The target is a cytidine deaminase from Lachnospiraceae, or possibly one domain of it. The site in question is a set of β-strands bordered by loops, and the binder is a helical miniprotein of 94 residues.

Target sequence: MISPLVEAGAVSAALLTEKGNIYVGVCIDAACSLGMCAESNAIANMITNGESHIAKIVAVMPDGKTGIPCGACREFLMQLDASAGQIEILCGYETKKVVQLKMLIPDWWHTKTLNME

Starting binder: SNAAAKLAAYAVMAPWRIVDETDLSDEDTRRVAARLRRLIVLIDRQGMSPREQIRELDREMERQRRRGGDASAALLRIYRRMRRFAREMLRAEQ

This is the structural model for those sequences.
């Protein structure tokens, strides 16, 4: 607990960069729509450390199961670089099932830009 | 706790790297995943600090050294990375 009005860590996320580094983030729950997703916090941590190219990402729920990114986080991921659609999202670690981000957000805000192959 | 949540996410990411590098059978992959999930849930439910996480990981690593086999070897590689990450969290708290 951060304060009576702010809770953190119900959901967590990790991302693996193309350089092989792992960055983690936790969700923040706060009133007035001030919360942040765990994935967005992991991305911020990566960017603060000078990296921007993600190979793989996972979110982990309190019960230890994987979750998929919310729509806002899918959009954020797509905007990071031209190859973001190839980011692998872990859907079930018992079977190593993954999907590429492009399968979860095939039409995003700048779908028509030629620079986002 | 915040530390437990961070380790949980790291712990799920670590198998991805190790499985990419290791030719585990489907059965051994399921054993690794099941064992790891149980540990993640335990750490989260107890709100383990980084120091407590290191102690629990040391116990788990000893169990896997005694068991042996491909699944245990993969778990040991995952646990070593998790332990290193927990030590980094412990240092950040100092």
């Amino acid at each position: 607990m951060i304060s009576p009005l702010v809770e953190a860590g119900a959901v967590s996320a990790a991302l693996l960069t193309e350089k092989g580094n792992i960055y983690v983030g936790v969700c923040i729950d706060a009133a007035c729509s001030l919360g942040m997703c765990a994935e967005s916090n992991a991305i911020a941590n990566m960017i603060t450390n000078g990296e921007s190219h993600i190979a793989k990402i996972v979110a982990v729920m309190p019960d230890g199961k994987t979750g998929i990114p919310c729509g806002a986080c899918r959009e954020f991921l797509m905007q990071l670089d031209a190859s973001a659609g190839q980011i692998e999202i872990l859907c079930g670690y018992e079977t190593k099932k993954v999907v590429q981000l492009k399968m979860l957000i095939p039409d995003w805000w700048h779908t028509k830009t030629l620079n986002m192959e | 706790s915040n530390a437990a949540a961070k380790l949980a996410a790291y712990a799920v990411m670590a198998p991805w790297r190790i499985v990419d590098e290791t030719d585990l059978s489907d059965e051994d992959t399921r054993r690794v995943a099941a064992r790891l999930r149980r540990l993640i849930v335990l750490i989260d439910r107890q709100g383990m600090s980084p120091r407590e996480q290191i102690r629990e990981l040391d116990r788990e690593m000893e169990r896997q050294r005694r068991r042996g086999g491909d699944a245990s070897a993969a778990l040991l590689r995952i646990y070593r990375r998790m332990r290193r990450f927990a030590r980094e969290m412990l240092r950040a708290e100092q």

All structures and binding effects described here are evaluated in silico rather than measured. Each design is compared with the parent sequence, the best found up to that point, and its changes are kept only if it becomes the new parent.

The first design makes the change Arg37→Asn in the binder's second helix, where arginine hydrogen-bonds to the backbone of target Asp63 and lies against target Lys65 and Tyr93. What this produces is weaker predicted binding. The complex is no longer modelled reliably, and asparagine may simply be too short to reach the Asp63 loop.

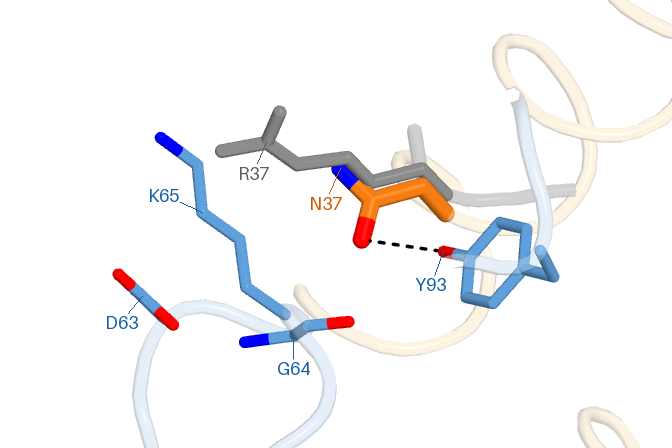
Arg37→Asn near target Asp63, Lys65 and Tyr93, with the old side chain in gray, the new one in orange and target residues in blue. Throughout, dashed lines are the polar contacts of just the one model drawn; the text goes by what most predictions agree on, which may be fewer bonds.

Val12→Glu alters a residue of the binder's first helix that rests on target Val58, Val60 and Tyr93. According to the structural model, the change greatly decreases binding, and the binder's placement becomes uncertain. Burying a carboxylate on this nonpolar patch would likely cost water contacts that nothing replaces.

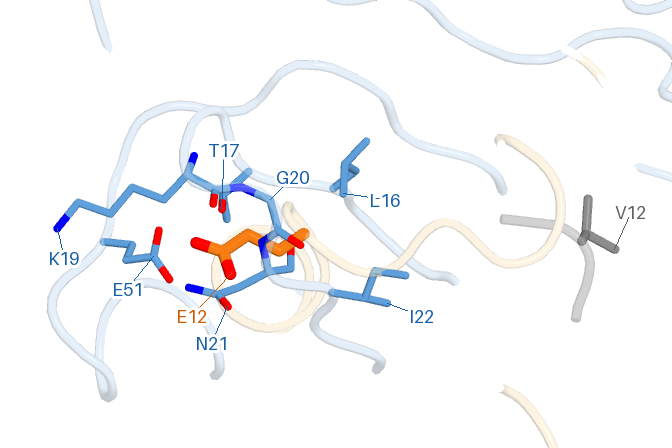
Val12→Glu, laid onto the parent's pose, with target residues including Leu16, Ile22 and Glu51.

Ala9→His lies a turn earlier, where the binder's methyl group meets target Ser12, Ala13 and Ala14. With histidine present, the binder's hold is predicted to loosen sharply. No dependable pose emerges, probably because helix and strand approach too closely here to admit a ring.

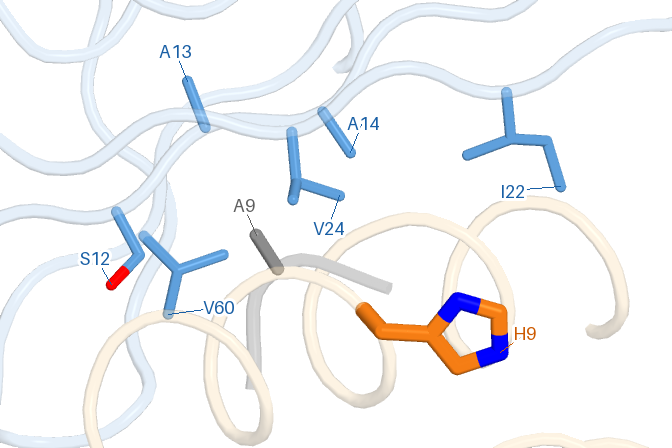
Ala9→His beside target Ser12, Ala13 and Ala14.

Thr29→Arg replaces a second-helix residue that touches target Lys96. The predicted result is essentially unaltered binding. Arginine keeps that contact while bringing two positive charges together, and the binder loses both Val19's contact with Lys96 and Arg37's hydrogen bond to target Asp63. The contacts do not explain why this costs so little.

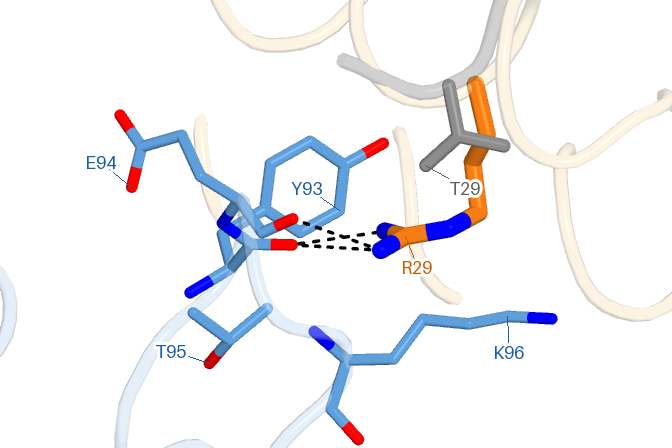
Thr29→Arg near target Glu94 and Lys96.

Arg17→Leu exchanges a first-helix residue that leans on target Leu16. According to the model, this increases binding, and the design becomes the parent sequence. Leucine itself finds no lasting partner, but the binder shifts. Its Ala9, Pro15 and Trp16 gain contacts with target Val24, Tyr93 and Val58, respectively, while its Ala5 and Ala9 leave target Ser12. The benefit may come from this reseating, or from removing a charge beside a nonpolar surface.

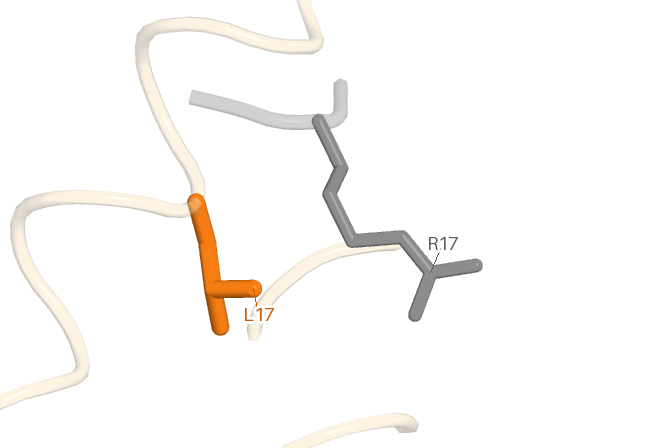
Arg17→Leu, with the old binder laid onto the new pose and no target residue close enough to draw.

The next design combines Tyr10→Trp, Trp16→Phe and Arg45→Ser. In the parent, Tyr10 grazes target Ile22, and Arg45 hydrogen-bonds to the backbone of target Ala10 and Met61. Trp16 lies among target Lys56, Val58, Glu88, Ile89, Leu90 and Val98 and hydrogen-bonds to the backbone of Ile57. With all three changes present, the hold is expected to loosen greatly, and the pose becomes unreliable. Phenylalanine's smaller ring and lack of an NH are plausible causes, though no change is isolated.

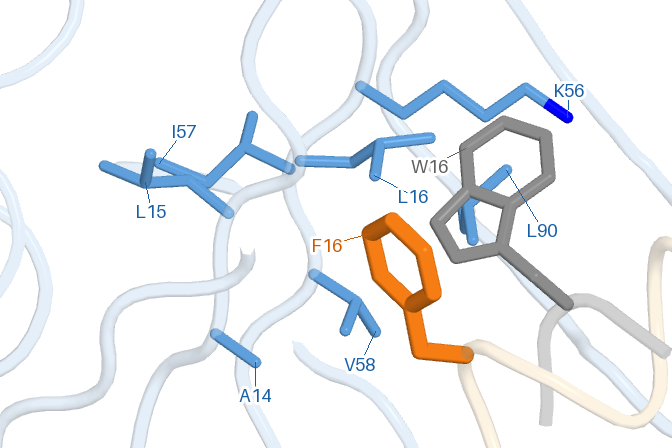
Trp16→Phe near target Lys56, Ile57, Val58 and Leu90.

Lys6→Arg alters a first-helix residue that has no regular contact with the target in this parent. What it produces in the calculation is weaker binding. Arginine also stays clear of the target, so the contacts offer no explanation.

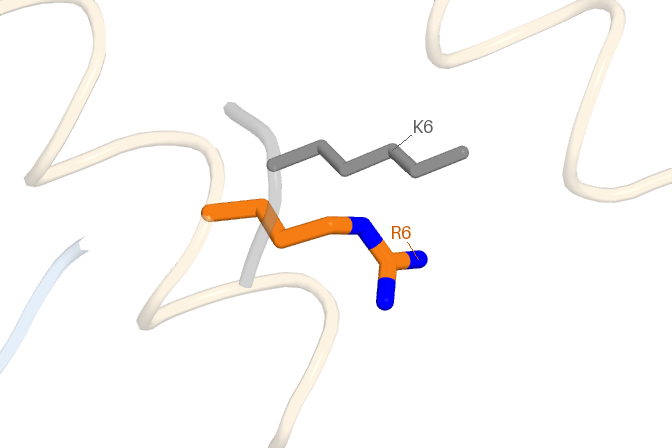
Lys6→Arg, with no target residue near enough to be shown.

Trp16→Ala removes the indole that sits between target Lys56, Val58, Leu90 and their neighbours. According to the model, this change alone decreases binding severely. The binder has no well-defined position without it, which suggests that the broad ring anchors the first helix to the strands.

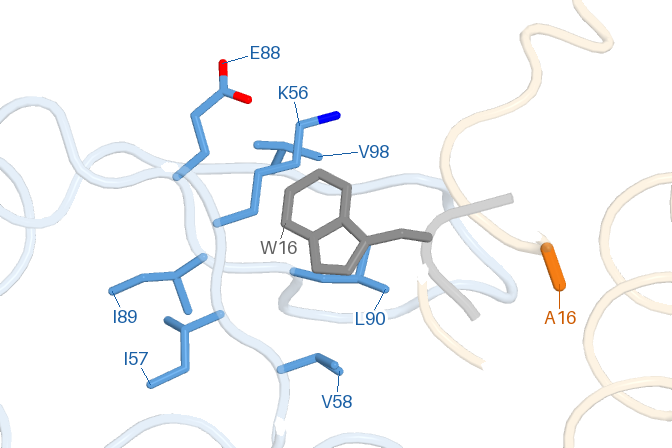
Trp16→Ala, laid onto the parent's pose, among target Lys56, Val58, Leu90 and Val98.

Val12→Gln returns to the binder's valine, which in the shifted pose touches target Ser12, Ala13, Ala14 and Val60. Provided glutamine is present, the predicted hold loosens. The amide hydrogen-bonds to target Ser12, but the valine's close packing is gone. As with glutamate, a longer polar side chain seems a poor substitute for a compact hydrocarbon.

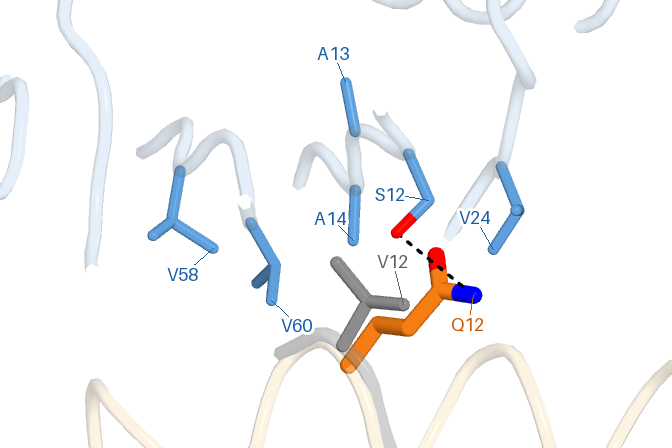
Val12→Gln near target Ser12, Ala14 and Val60.

Arg37→Gln, Asp44→Phe and Gln53→Met come together. The binder's Arg37 runs along target Asp63, Gly64, Lys65 and Tyr93, its Asp44 hydrogen-bonds to target Ser12, and its Gln53, in the third helix, has no stable partner on the target. The computed outcome is much the same binding. Gln37 hydrogen-bonds to the Asp63 backbone and still touches Gly64 and Tyr93, Phe44 rests on Ser12, and Met53 remains uninvolved. Glutamine is one carbon longer than asparagine, so reach may matter more than charge at position 37.

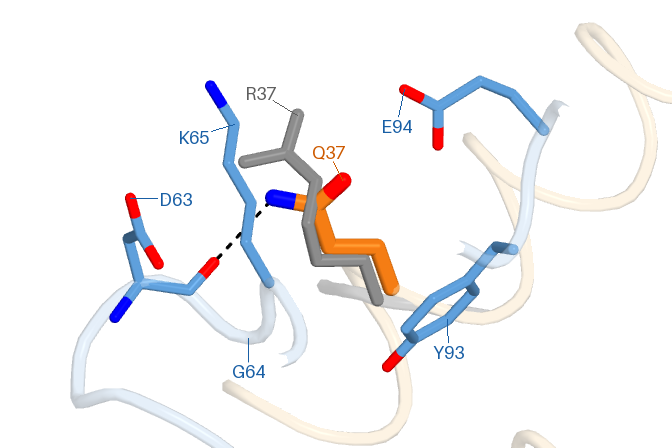
Arg37→Gln beside target Asp63, Gly64 and Tyr93.

Another design carries Ala9→Tyr, Met13→Trp and Arg45→Trp. In the parent, Ala9 touches target Val24, Met13 covers target Ala14, Leu15 and Ile22, and Arg45 bonds to the backbone of target Ala10 and Met61. The model has binding decrease steeply, with no trustworthy arrangement of the complex. Crowding by the large rings is a likely cause, consistent with histidine at position 9, but their effects cannot be separated.

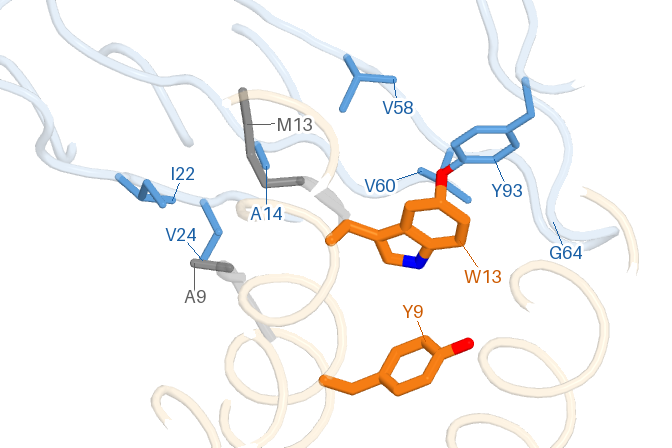
Met13→Trp and Ala9→Tyr near target Ala14, Ile22 and Val24.

Tyr10→Trp, Pro15→Glu and Glu21→Gln all fall in the binder's first helix. Tyr10 brushes target Ile22, Pro15 rests on target Tyr93, and the backbone of Glu21 hydrogen-bonds to target Lys96. With these changes present, the hold is predicted to tighten greatly, and all three pass into the new parent sequence.

Trp10 lies against Ile22, while Glu15 touches and hydrogen-bonds to Tyr93 and forms a salt bridge with Lys96. Gln21 makes no persistent contact. The pose shifts again, returning the binder's Ala5 and Ala9 to target Ser12 and giving up a few nonpolar contacts. Glutamate complements its neighbours well, and losing proline may regularize the helix, but the credit belongs to the set.

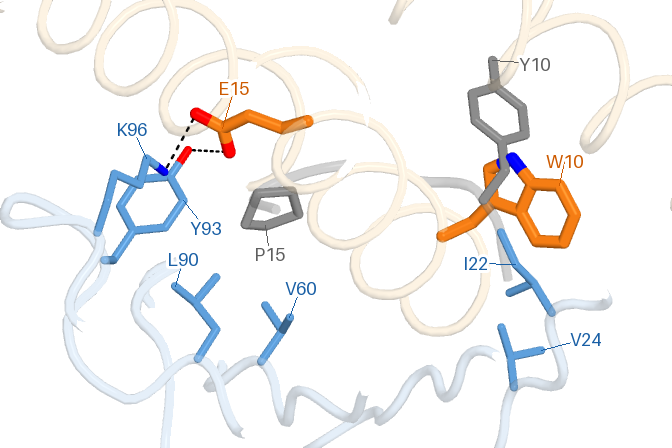
Pro15→Glu and Tyr10→Trp with target Ile22, Tyr93 and Lys96.

The following design makes Trp10→Tyr, Asp20→Glu and Asp44→Phe. The binder's Trp10 touches target Ile22, its Asp20 forms a salt bridge with target Lys56, and its Asp44 just reaches target Pro62. What the trio produces is practically unaltered predicted binding. Tyr10 keeps Ile22, Glu20 keeps the salt bridge while nearing the like charge of target Glu88, and Phe44 spreads over target Val60, Met61 and Pro62. Tryptophan thus appears dispensable at position 10, although gains and losses could be cancelling.

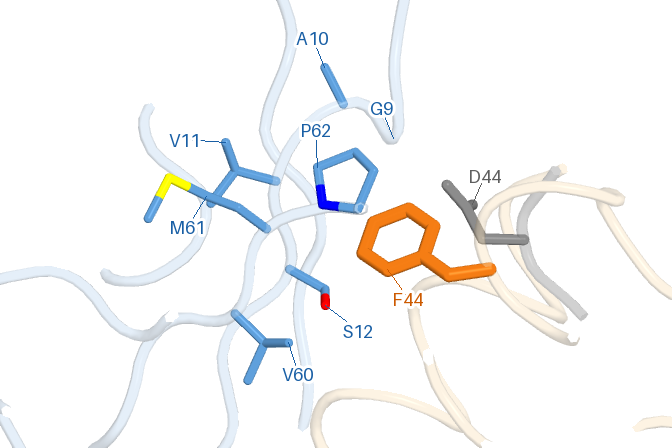
Asp44→Phe near target Val60, Met61 and Pro62.

Ala8→Ser, Val12→Ile and Leu36→Ala are made together. In the parent, Ala8 skims target Ser12 and Val60, Val12 again sits on target Val58, Val60 and Tyr93, and Leu36 lightly touches Tyr93. According to the model, binding decreases greatly. Ile12 retains the valine's partners, Ser8 only grazes Val60, and Ala36 loses touch. The binder's Trp16 also leaves Val58, and its Arg37 loses the bond to target Asp63. Isoleucine's extra bulk may lift the helix, or either of the other changes may be responsible.

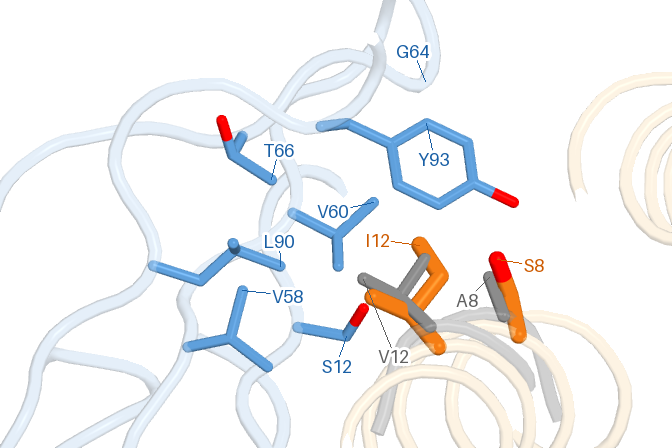
Val12→Ile and Ala8→Ser near target Val58, Val60 and Tyr93.

Asp23→Gly alters a binder loop residue with no sustained target contact. With glycine there, the hold is expected to stay about as it is. The new residue likewise remains off the target, which probably accounts for the tolerance.

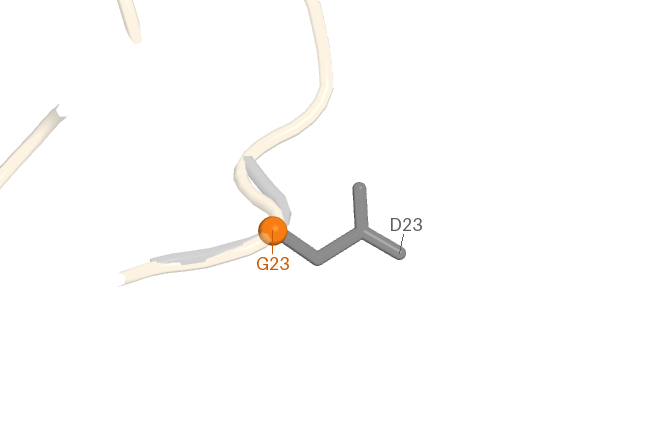
Asp23→Gly, with no target residue within drawing range.

Lys6→Arg is now made in the current parent, where the lysine touches target Val24. The prediction is nearly unaltered binding. Arginine keeps that contact, presumably because both side chains offer a long aliphatic stem. The same change was unfavorable in the earlier parent, so its effect appears to depend on context.

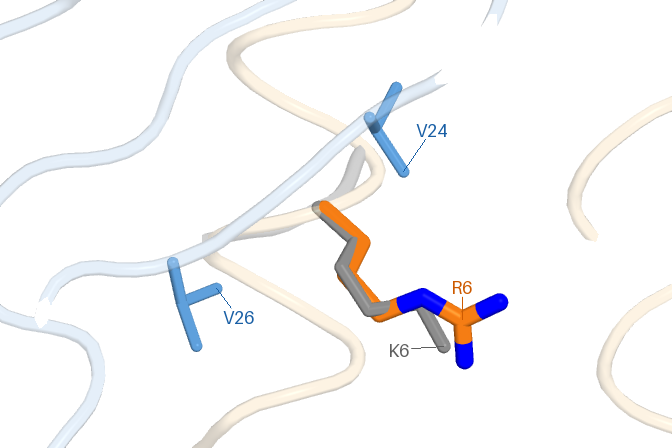
Lys6→Arg beside target Val24 and Val26.

A further design joins Ala9→Ser, Asp44→Gly and Phe85→Ile. The binder's Ala9 fits against target Ser12, Ala13 and Ala14, while its Asp44 and fourth-helix Phe85 lie at the fringes of target Pro62 and Val24, respectively. In the structural model, these changes decrease binding. Ser9 keeps its neighbours and adds a hydrogen bond to Ser12, whereas Gly44 and Ile85 lose contact. A buried hydroxyl, a helix softened by glycine or the lost ring could each contribute.

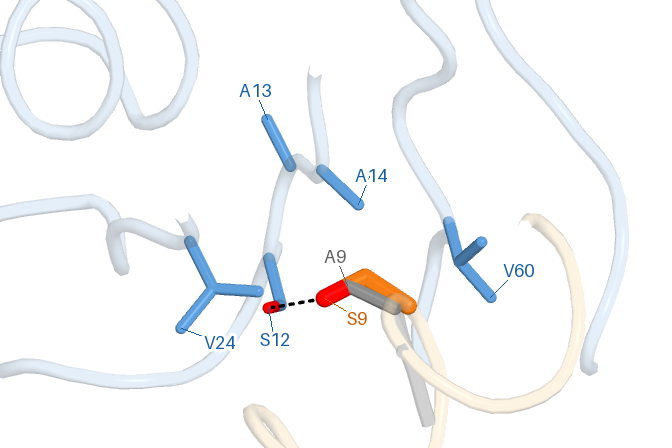
Ala9→Ser against target Ser12, Ala13 and Ala14.

Met13→Val is accompanied by Arg30→Phe and Ile40→Val. The binder's Met13 stretches across target Ala14, Leu15, Leu16, Ile22 and Lys56. Its Arg30 is marginally in touch with target Glu94, and its Ile40 with target Val60 and Gly64. With all three present, the predicted hold loosens greatly. Val13 reaches only Ala14 and Ile22, Phe30 stays marginal, Val40 withdraws, and the binder's Trp16 loses target Val58. Shortening methionine probably leaves a gap, though this change is not tested alone.

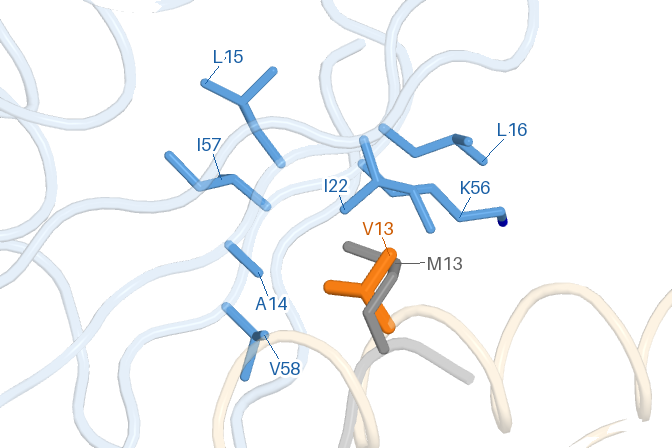
Met13→Val near target Ala14, Leu16, Ile22 and Lys56.

The best design overall carries Tyr10→Trp, Pro15→Glu, Arg17→Leu and Glu21→Gln. It is predicted to bind far better than the starting sequence, through a confidently modelled interface in which Leu17 now touches target Leu16 and Lys56.

Final binder: SNAAAKLAAWAVMAEWLIVDQTDLSDEDTRRVAARLRRLIVLIDRQGMSPREQIRELDREMERQRRRGGDASAALLRIYRRMRRFAREMLRAEQ

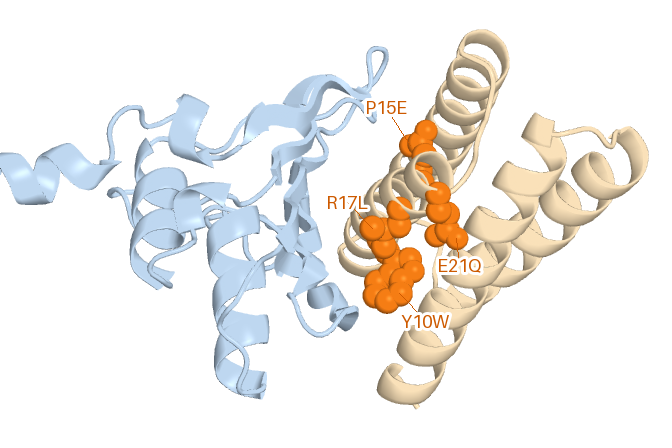
The final complex, with the target in pale blue, the binder in pale orange and side chains that differ from the start as orange spheres.

For this target, the predictions favor a helix laid closely along the strands, carried by binder positions 9, 12, 13 and 16. Position 9 suits a small alanine against target Ser12 to Ala14, and position 12 a compact, nonpolar valine over target Val58 and Val60. Position 16 calls for tryptophan between target Lys56 and Leu90. Flexible methionine appears to suit position 13, although its alternatives are seen only in combinations.

Around this core, the predictions favor leucine over arginine at binder position 17, and a side chain at 37 long enough to hydrogen-bond to the target's Asp63 backbone. The best design also has an aromatic ring at 10 on target Ile22, and acidic residues at 15 and 20 paired with target Lys96 and Lys56. They disfavor rings at position 9, polar or charged groups at 12, and smaller residues at 16 and probably 13.